Side-chain substitutions in a minibinder against a DUF2218 protein

The starting design is a helical minibinder of 92 residues that lays its first helix, fourth helix and C-terminal loop against a largely helical, positively charged face of its target, a DUF2218 domain-containing protein from Actinomycetes. All structures and outcomes described here are computed, and none has been measured.

Target sequence: MTIRSQAKVGTDKPSRYAKQLSSHLGRKCEVSEEPEGIRITLPADRGAGSCLLVSEPDALALRAEAENAEVLDRVQDVIGRHLERFGQRDELTVDWTND

Starting design: SSEEALRSAYGYLGALNEFLEDGGDVKELAEILREIVKFMSKYFGGQEASPEVKEYLMKLASMAYSIEDELSEEDAKEIKELVQKIQDYLPL

Backbone model:
Amino acid sequence: MTIRSQAKVGTDKPSRYAKQLSSHLGRKCEVSEEPEGIRITLPADRGAGSCLLVSEPDALALRAEAENAEVLDRVQDVIGRHLERFGQRDELTVDWTND
Amino acid sequence: SSEEALRSAYGYLGALNEFLEDGGDVKELAEILREIVKFMSKYFGGQEASPEVKEYLMKLASMAYSIEDELSEEDAKEIKELVQKIQDYLPL
Repeated sequence: MTIRSQAKVGTDKPSRYAKQLSSHLGRKCEVSEEPEGIRITLPADRGAGSCLLVSEPDALALRAEAENAEVLDRVQDVIGRHLERFGQRDELTVDWTND
Repeated sequence: SSEEALRSAYGYLGALNEFLEDGGDVKELAEILREIVKFMSKYFGGQEASPEVKEYLMKLASMAYSIEDELSEEDAKEIKELVQKIQDYLPL
């Protein structure tokens, strides 16, 4: 059973942040390209939840999915923290909405 | 605190990324790199950090303090590589 969460982060630099996030997290996570964007998958020992990063004209859309709430929370925490940290100067905030 | 140092370091990593993509005054780059070294050293200094990350930080500091006129393509590549190696030691 797959559960999902979404966030839309306003920015005029969505692809730049997607690249920075995937480059950094790719050291410990799996990074794969999909037609809509870049997918970051947490290591298997962390539950292998994932987040798809989709560059939109004025936002970076984040689409998280996991097998359960604990893994989904972990995906939200890892992706959200890193994006907010890298985007501090642009005051990026990540507000998740669970499906 | 260690968490505050880490948060500051990530902010300057963001600034570094913008500089490397947009370009700018080399004096600003040197300042960004010195701040990265400062906060990363503070973070790792509160831990049992490996000799490798300490060596990378020393090399990055040396480059940051020797930047004067322009940034060569080779120096930019080395800075990117050092920063990436240091980031490998940060927690997920």

On binder helix 1, Y10 lies among target H24, H82, R85 and F86, while L13 and N17 meet target Q20, and E21 and D22 reach target R16. On helix 4, Q87 and D88 engage target H24 and R27 respectively, and the tail runs along target K28. Each candidate derives from the best design so far, called the template, and is compared with it.

The first candidate is Y10E+D22N+L92E. In the template, Y10 hydrogen-bonds to target H24, D22 forms a salt bridge with target R16, and L92 rests against target K28, R46 and V78. Per the model, the combination probably lowers affinity sharply. No reliable bound arrangement emerges. Putting charges at two packing positions may be costly, but the three effects cannot be separated.

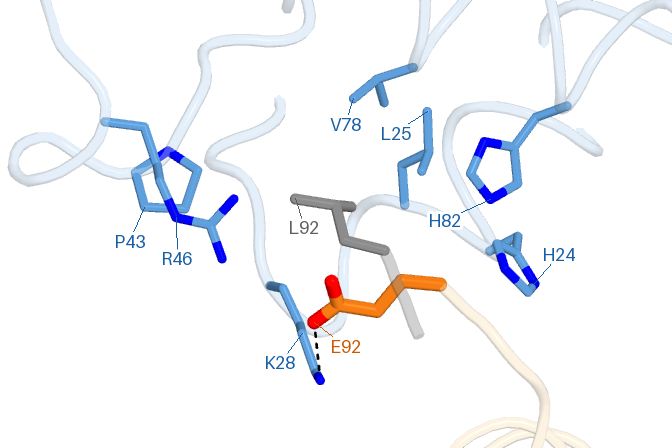
L92E beside target K28, R46 and V78, with the old side chain gray, the new one orange and target residues blue. Only one of the repeated predictions is pictured each time, with dashes for its possible hydrogen bonds; only those that persist from model to model count as bonds in the text.

S8A+E18K+Q84E alters S8, which has no stable partner, Q84, which grazes target S23 and R27, and E18, which pairs with target K13 but lies near the like-charged target D90. The predicted binding call is a large loss. The binder's placement becomes uncertain. A lysine at position 18 could be repelled by target K13 and R16.

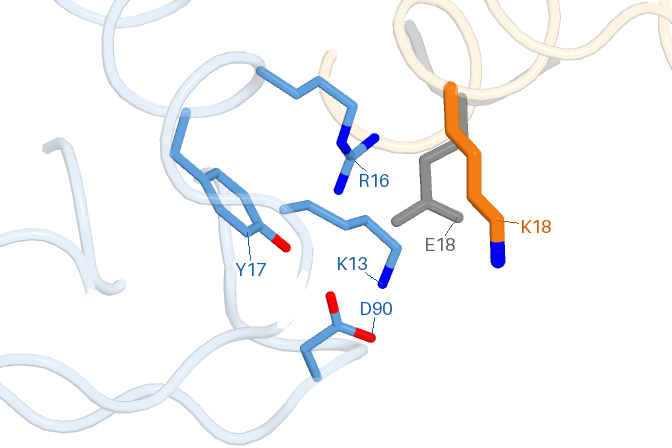
E18K with target K13, R16, Y17 and D90.

In L6F+D88E+P91K, the original D88 forms a salt bridge with target R27, whereas L6 only brushes target R85, and P91 target K28 and H82. Carrying these substitutions, the binder is predicted to be severely impaired relative to the template. There are no dependable contacts to explain this, although replacing proline might loosen the tail while adding positive charge near target K28.

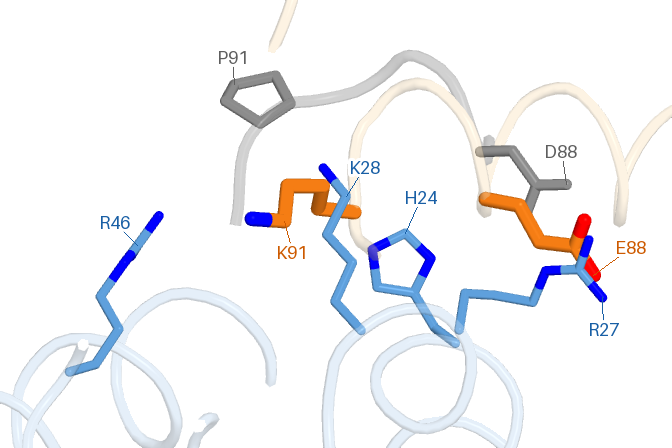
D88E+P91K overlaid on the template's pose, with target H24, R27, K28 and R46.

E18R+Q84N+D88W replaces the acids paired with target K13 and R27, and shortens the lightly engaged Q84. After these substitutions, the computed affinity is much lower. The model finds no convincing complex, plausibly because the binder loses two negative charges and gains a positive one opposite a basic surface.

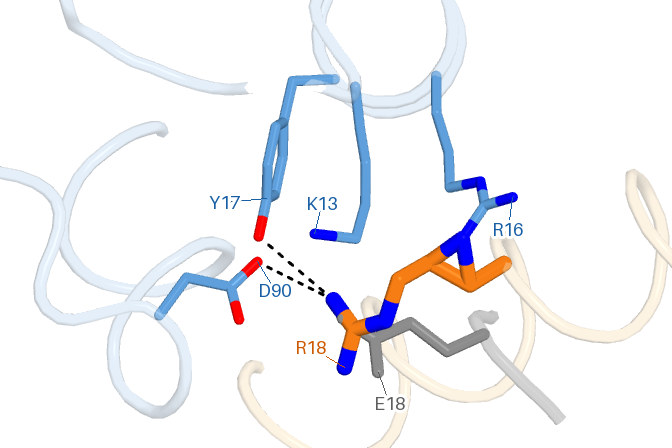
E18R with target K13, R16, Y17 and D90.

L6Y+E18W+L92H introduces rings at L6, near target R85, at E18, the partner of target K13, and at L92, which lies against target K28, R46 and V78. The set is likely to be strongly detrimental to predicted binding. Where the rings would settle is unresolved, so crowding is only a possible cause.

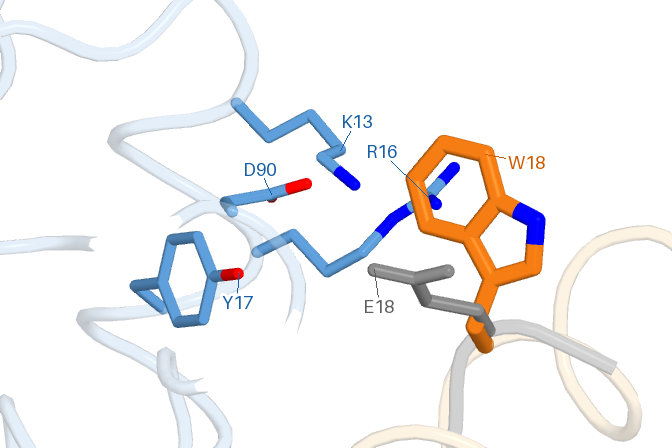
E18W overlaid on the template's pose, with target K13, R16, Y17 and D90.

A15L+E18D+P91D enlarges A15, which sits against target R89, shortens the acid reaching target K13, and replaces the proline near target K28. Per the model, this probably weakens binding greatly. No trustworthy pose remains to show why, but added negative charge is evidently no guarantee of a better prediction.

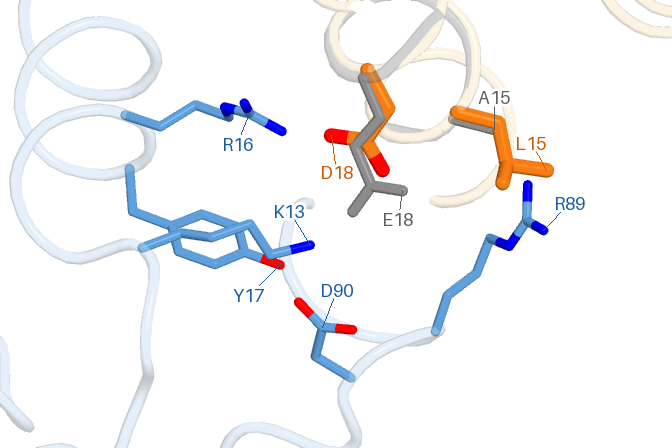
E18D+A15L overlaid on the template's pose, with target K13, R16, R89 and D90.

L6V+L13I+N17Q stays within helix 1. L6 skims target R85, L13 contacts target F86 and makes a backbone hydrogen bond with target Q20, and N17 leans on that same glutamine. The computed binding call is a heavy loss. The docking is indeterminate. Valine and isoleucine branch at the β-carbon and suit helices less well than leucine, which may contribute.

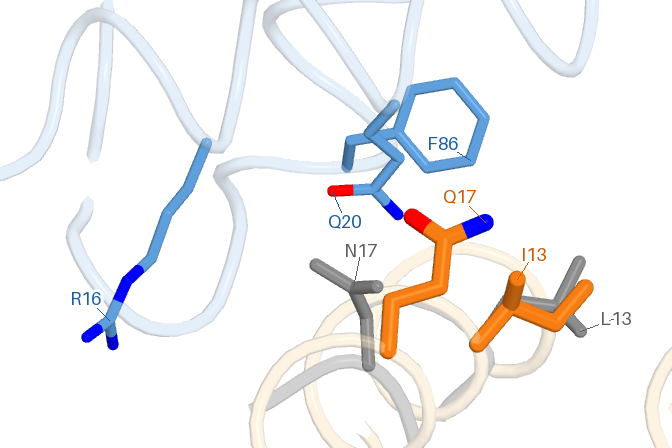
N17Q+L13I with target R16, Q20 and F86.

L6E+Y10L+E21D changes L6 beside target R85, Y10 amid target H24, H82, R85 and F86, and E21 against target R16. With this set, the binder is impaired in modelled binding relative to the template. L10 keeps contact with target H82 and R85 but loses H24 and F86. E6 has no lasting partner, and D21 forms a salt bridge with target K19. Binder R7 gives up its backbone hydrogen bond with target Q88 and meets the like-charged target R85. Binder L13 loses target Q20 and F86, although binder G14 gains a backbone hydrogen bond with Q20. A reasonable inference is that leucine, lacking tyrosine's reach and hydroxyl, cannot seat the helix in the same way.

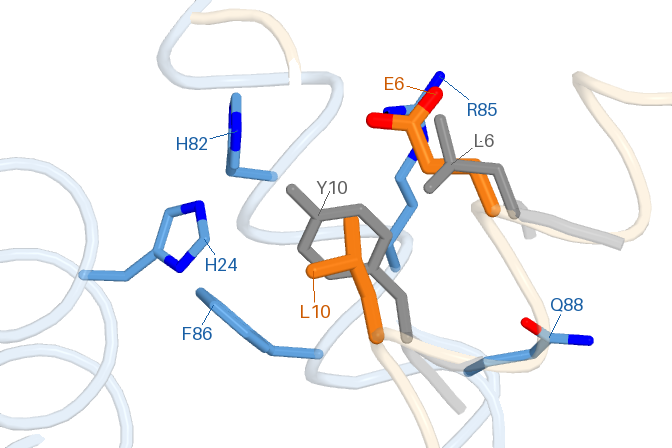
Y10L+L6E with target H24, H82, R85, F86 and Q88.

G14P+A15I+L90I affects G14, lightly touching target Q20 and F86, A15, against target R89, and L90, which has a backbone hydrogen bond with target K28. After these changes, the expected affinity is far lower. The model cannot place the binder reliably. Proline lacks the amide hydrogen needed within a helix, making distortion of helix 1 a possible cause.

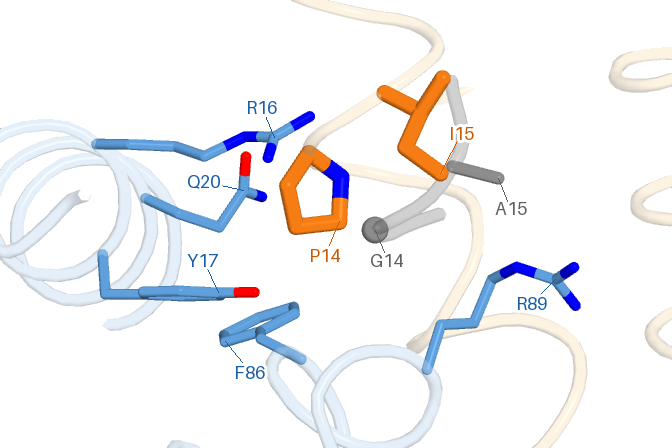
G14P+A15I with target R16, Y17, Q20, F86 and R89.

R7K+Q84K+Q87E is also built on the starting design, where R7 contacts target Q88 through packing and a backbone hydrogen bond, Q84 grazes target S23 and R27, and Q87 hydrogen-bonds to target H24. The set is likely to be strongly beneficial for predicted binding, and it becomes the template. K7 keeps only the backbone bond, and K84 just reaches target S23. E87 retains its hydrogen bond and packing with target H24 and adds a backbone hydrogen bond with target R27, while binder N17 gains a hydrogen bond to target Q20. Glutamate may suit this basic patch by adding charge while preserving glutamine's shape, though no candidate isolates its contribution.

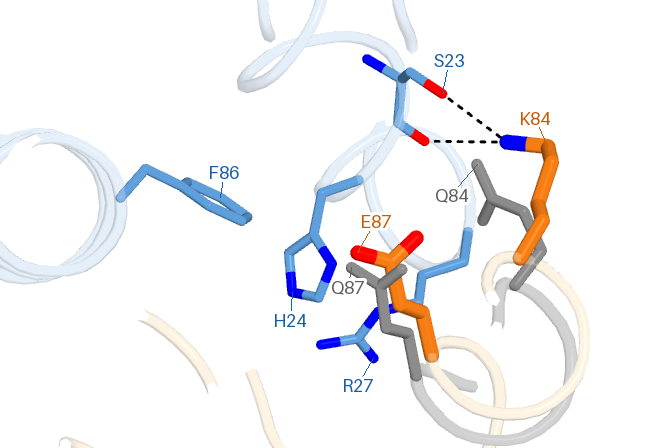
Q87E+Q84K with target S23, H24, R27 and F86.

E18A+S41T+K80E removes the acid lying near target K13 and D90, and changes S41 on helix 2 and K80 on helix 4, neither in steady contact with the target. Per the model, it probably boosts affinity, and all three substitutions are carried forward. A18 only brushes target R16, and T41 and E80 remain unengaged. However, binder G11 gains a backbone-to-backbone hydrogen bond with target R85, and binder E21 a salt bridge with target R16. The bridge to target K13 is thus dispensable here. Alanine may relieve repulsion from target D90 without the bulk or charge of the earlier replacements, and K80E may improve overall charge complementarity.

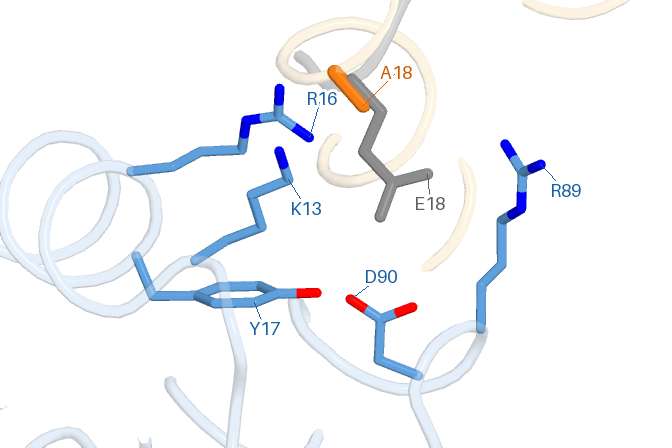
E18A with target K13, R16, Y17, R89 and D90.

Y10E+D22N+L92I revisits the tyrosine bonded to target H24, the aspartate paired with target R16 and the leucine against target V78. The predicted call against the new template is a large loss of binding. No well-defined complex results. Since Y10E+D22N fares badly with either a charged or a hydrophobic residue at position 92, suspicion falls on that shared pair.

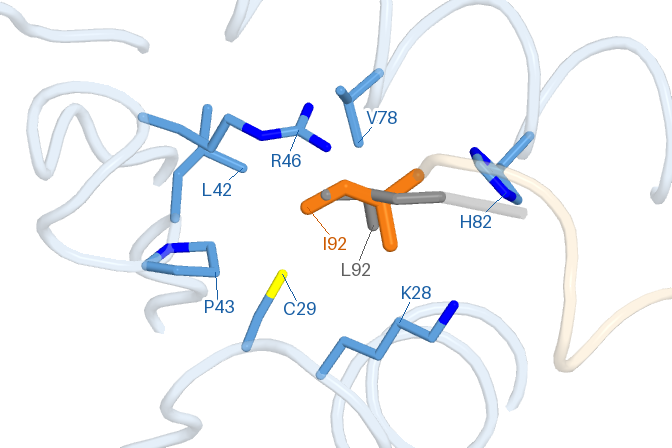
L92I with target K28, P43, R46, V78 and H82.

L6F+K7R+E28D changes L6 near target R85, K7 with its backbone bond to target Q88, and E28 on helix 2, which scarcely reaches target R89. Carrying the set, the binder is expected to bind far less well than the template. The pose is too uncertain to supply an explanation. L6F has now appeared in two large losses, but the return to arginine or the shorter acid could also matter.

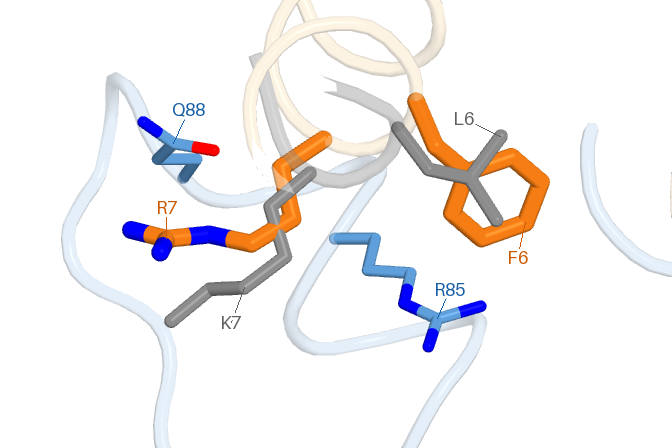
K7R+L6F with target R85 and Q88.

K7S+A15D+L92D replaces K7 at target Q88, A15 against target R89, and L92 against target K28, R46 and V78. After these substitutions, the modelled affinity is much lower. S7 hydrogen-bonds to target Q88, D15 forms a salt bridge with target R89, and D92 forms one with target K28 along with a backbone hydrogen bond to target R81. Yet the binder shifts, and position 92 no longer packs against target R46 and V78. Binder Y10 loses its hydrogen bond to target H24 and its contact with H82, and binder G11 trades its backbone bond with target R85 for one with R89. The new polar contacts apparently fail to compensate for the original fit.

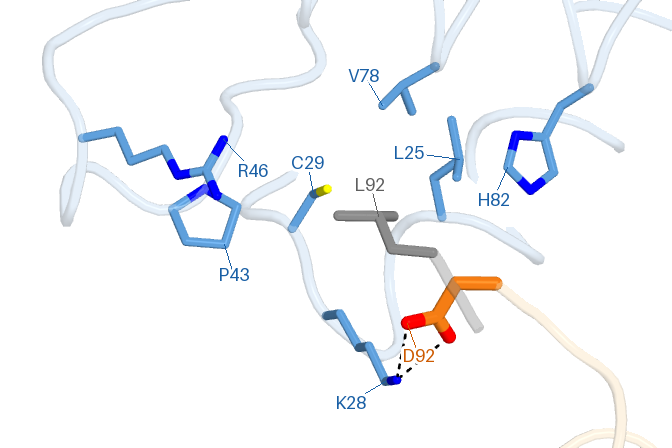
L92D with target K28, P43, R46, V78 and H82.

L13D+E21D+E87K alters L13, in contact with target Q20 and F86, E21, bridged to target R16, and E87, bonded to target H24. Relative to the template, it is likely to be highly detrimental to computed binding. No credible arrangement is found. Aspartate would put a charge beside target F86, and lysine would face target R27, either of which could be unfavorable.

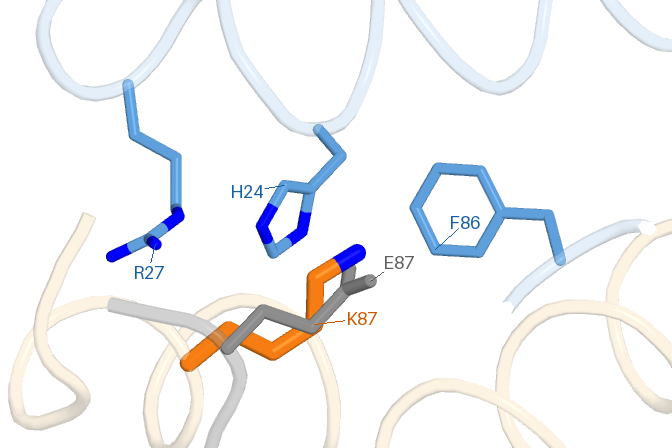
E87K with target H24, R27 and F86.

L13T+A18Q+E87I changes the leucine against target F86, the alanine near target R16 and the glutamate bonded to target H24. Per the model, this probably reduces affinity steeply. The new contacts cannot be established, but isoleucine has no side-chain group to hydrogen-bond with the histidine, and threonine offers the phenylalanine less nonpolar surface.

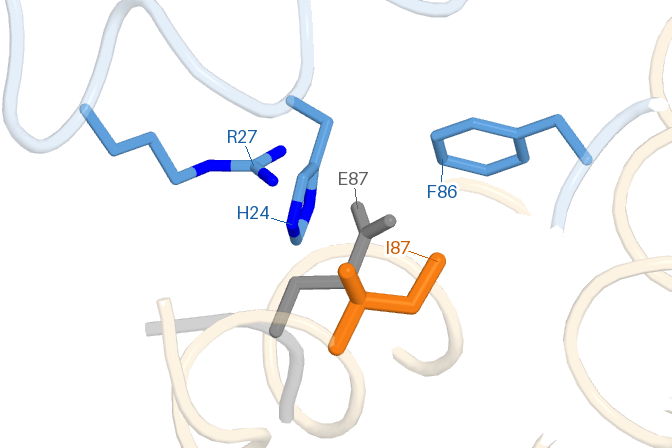
E87I with target H24, R27 and F86.

The best design overall carries R7K+E18A+S41T+K80E+Q84K+Q87E. It is predicted to bind far better than the starting design, with a confidently modelled interface in which binder K84 and D88 both lie against target R27.

Final design: SSEEALKSAYGYLGALNAFLEDGGDVKELAEILREIVKFMTKYFGGQEASPEVKEYLMKLASMAYSIEDELSEEDAKEIEELVKKIEDYLPL

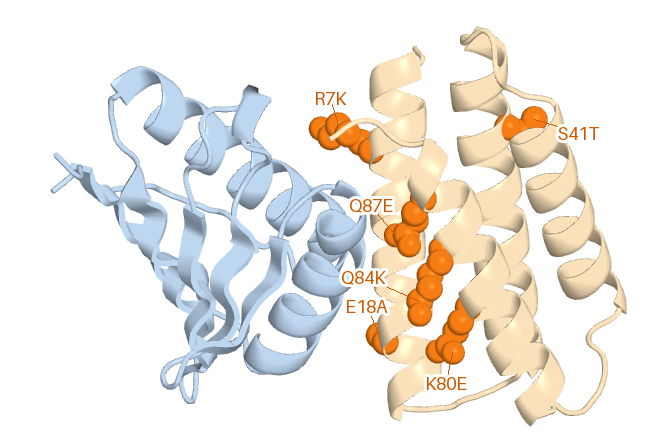
The final complex, with the target pale blue, the binder pale orange and side chains that differ from the start as orange spheres.

The predictions favor a binder whose first helix presents a tyrosine at position 10 to target H24, H82, R85 and F86, a leucine at 13 to target F86, and an asparagine at 17 to target Q20. Small residues at binder positions 11, 14, 15 and 18 appear to let this helix lie close. Around it, the preferred design has acids at 21 and 22 for target R16, glutamate at 87 for target H24, and aspartate at 88 beside target R27. Its tail makes a backbone hydrogen bond from position 90 to target K28 and sets a leucine at 92 against target K28, R46 and V78.

Because the substitutions come in groups, these assignments remain inferences. With that limit, the predictions disfavor replacing binder Y10, L13 or L92, placing bulk or proline at 14 and 15, putting large or positive residues at 18, and using lysine or isoleucine at 87. Negative charge seems to suit this basic target only where it preserves the packing and backbone hydrogen bonds that position the binder.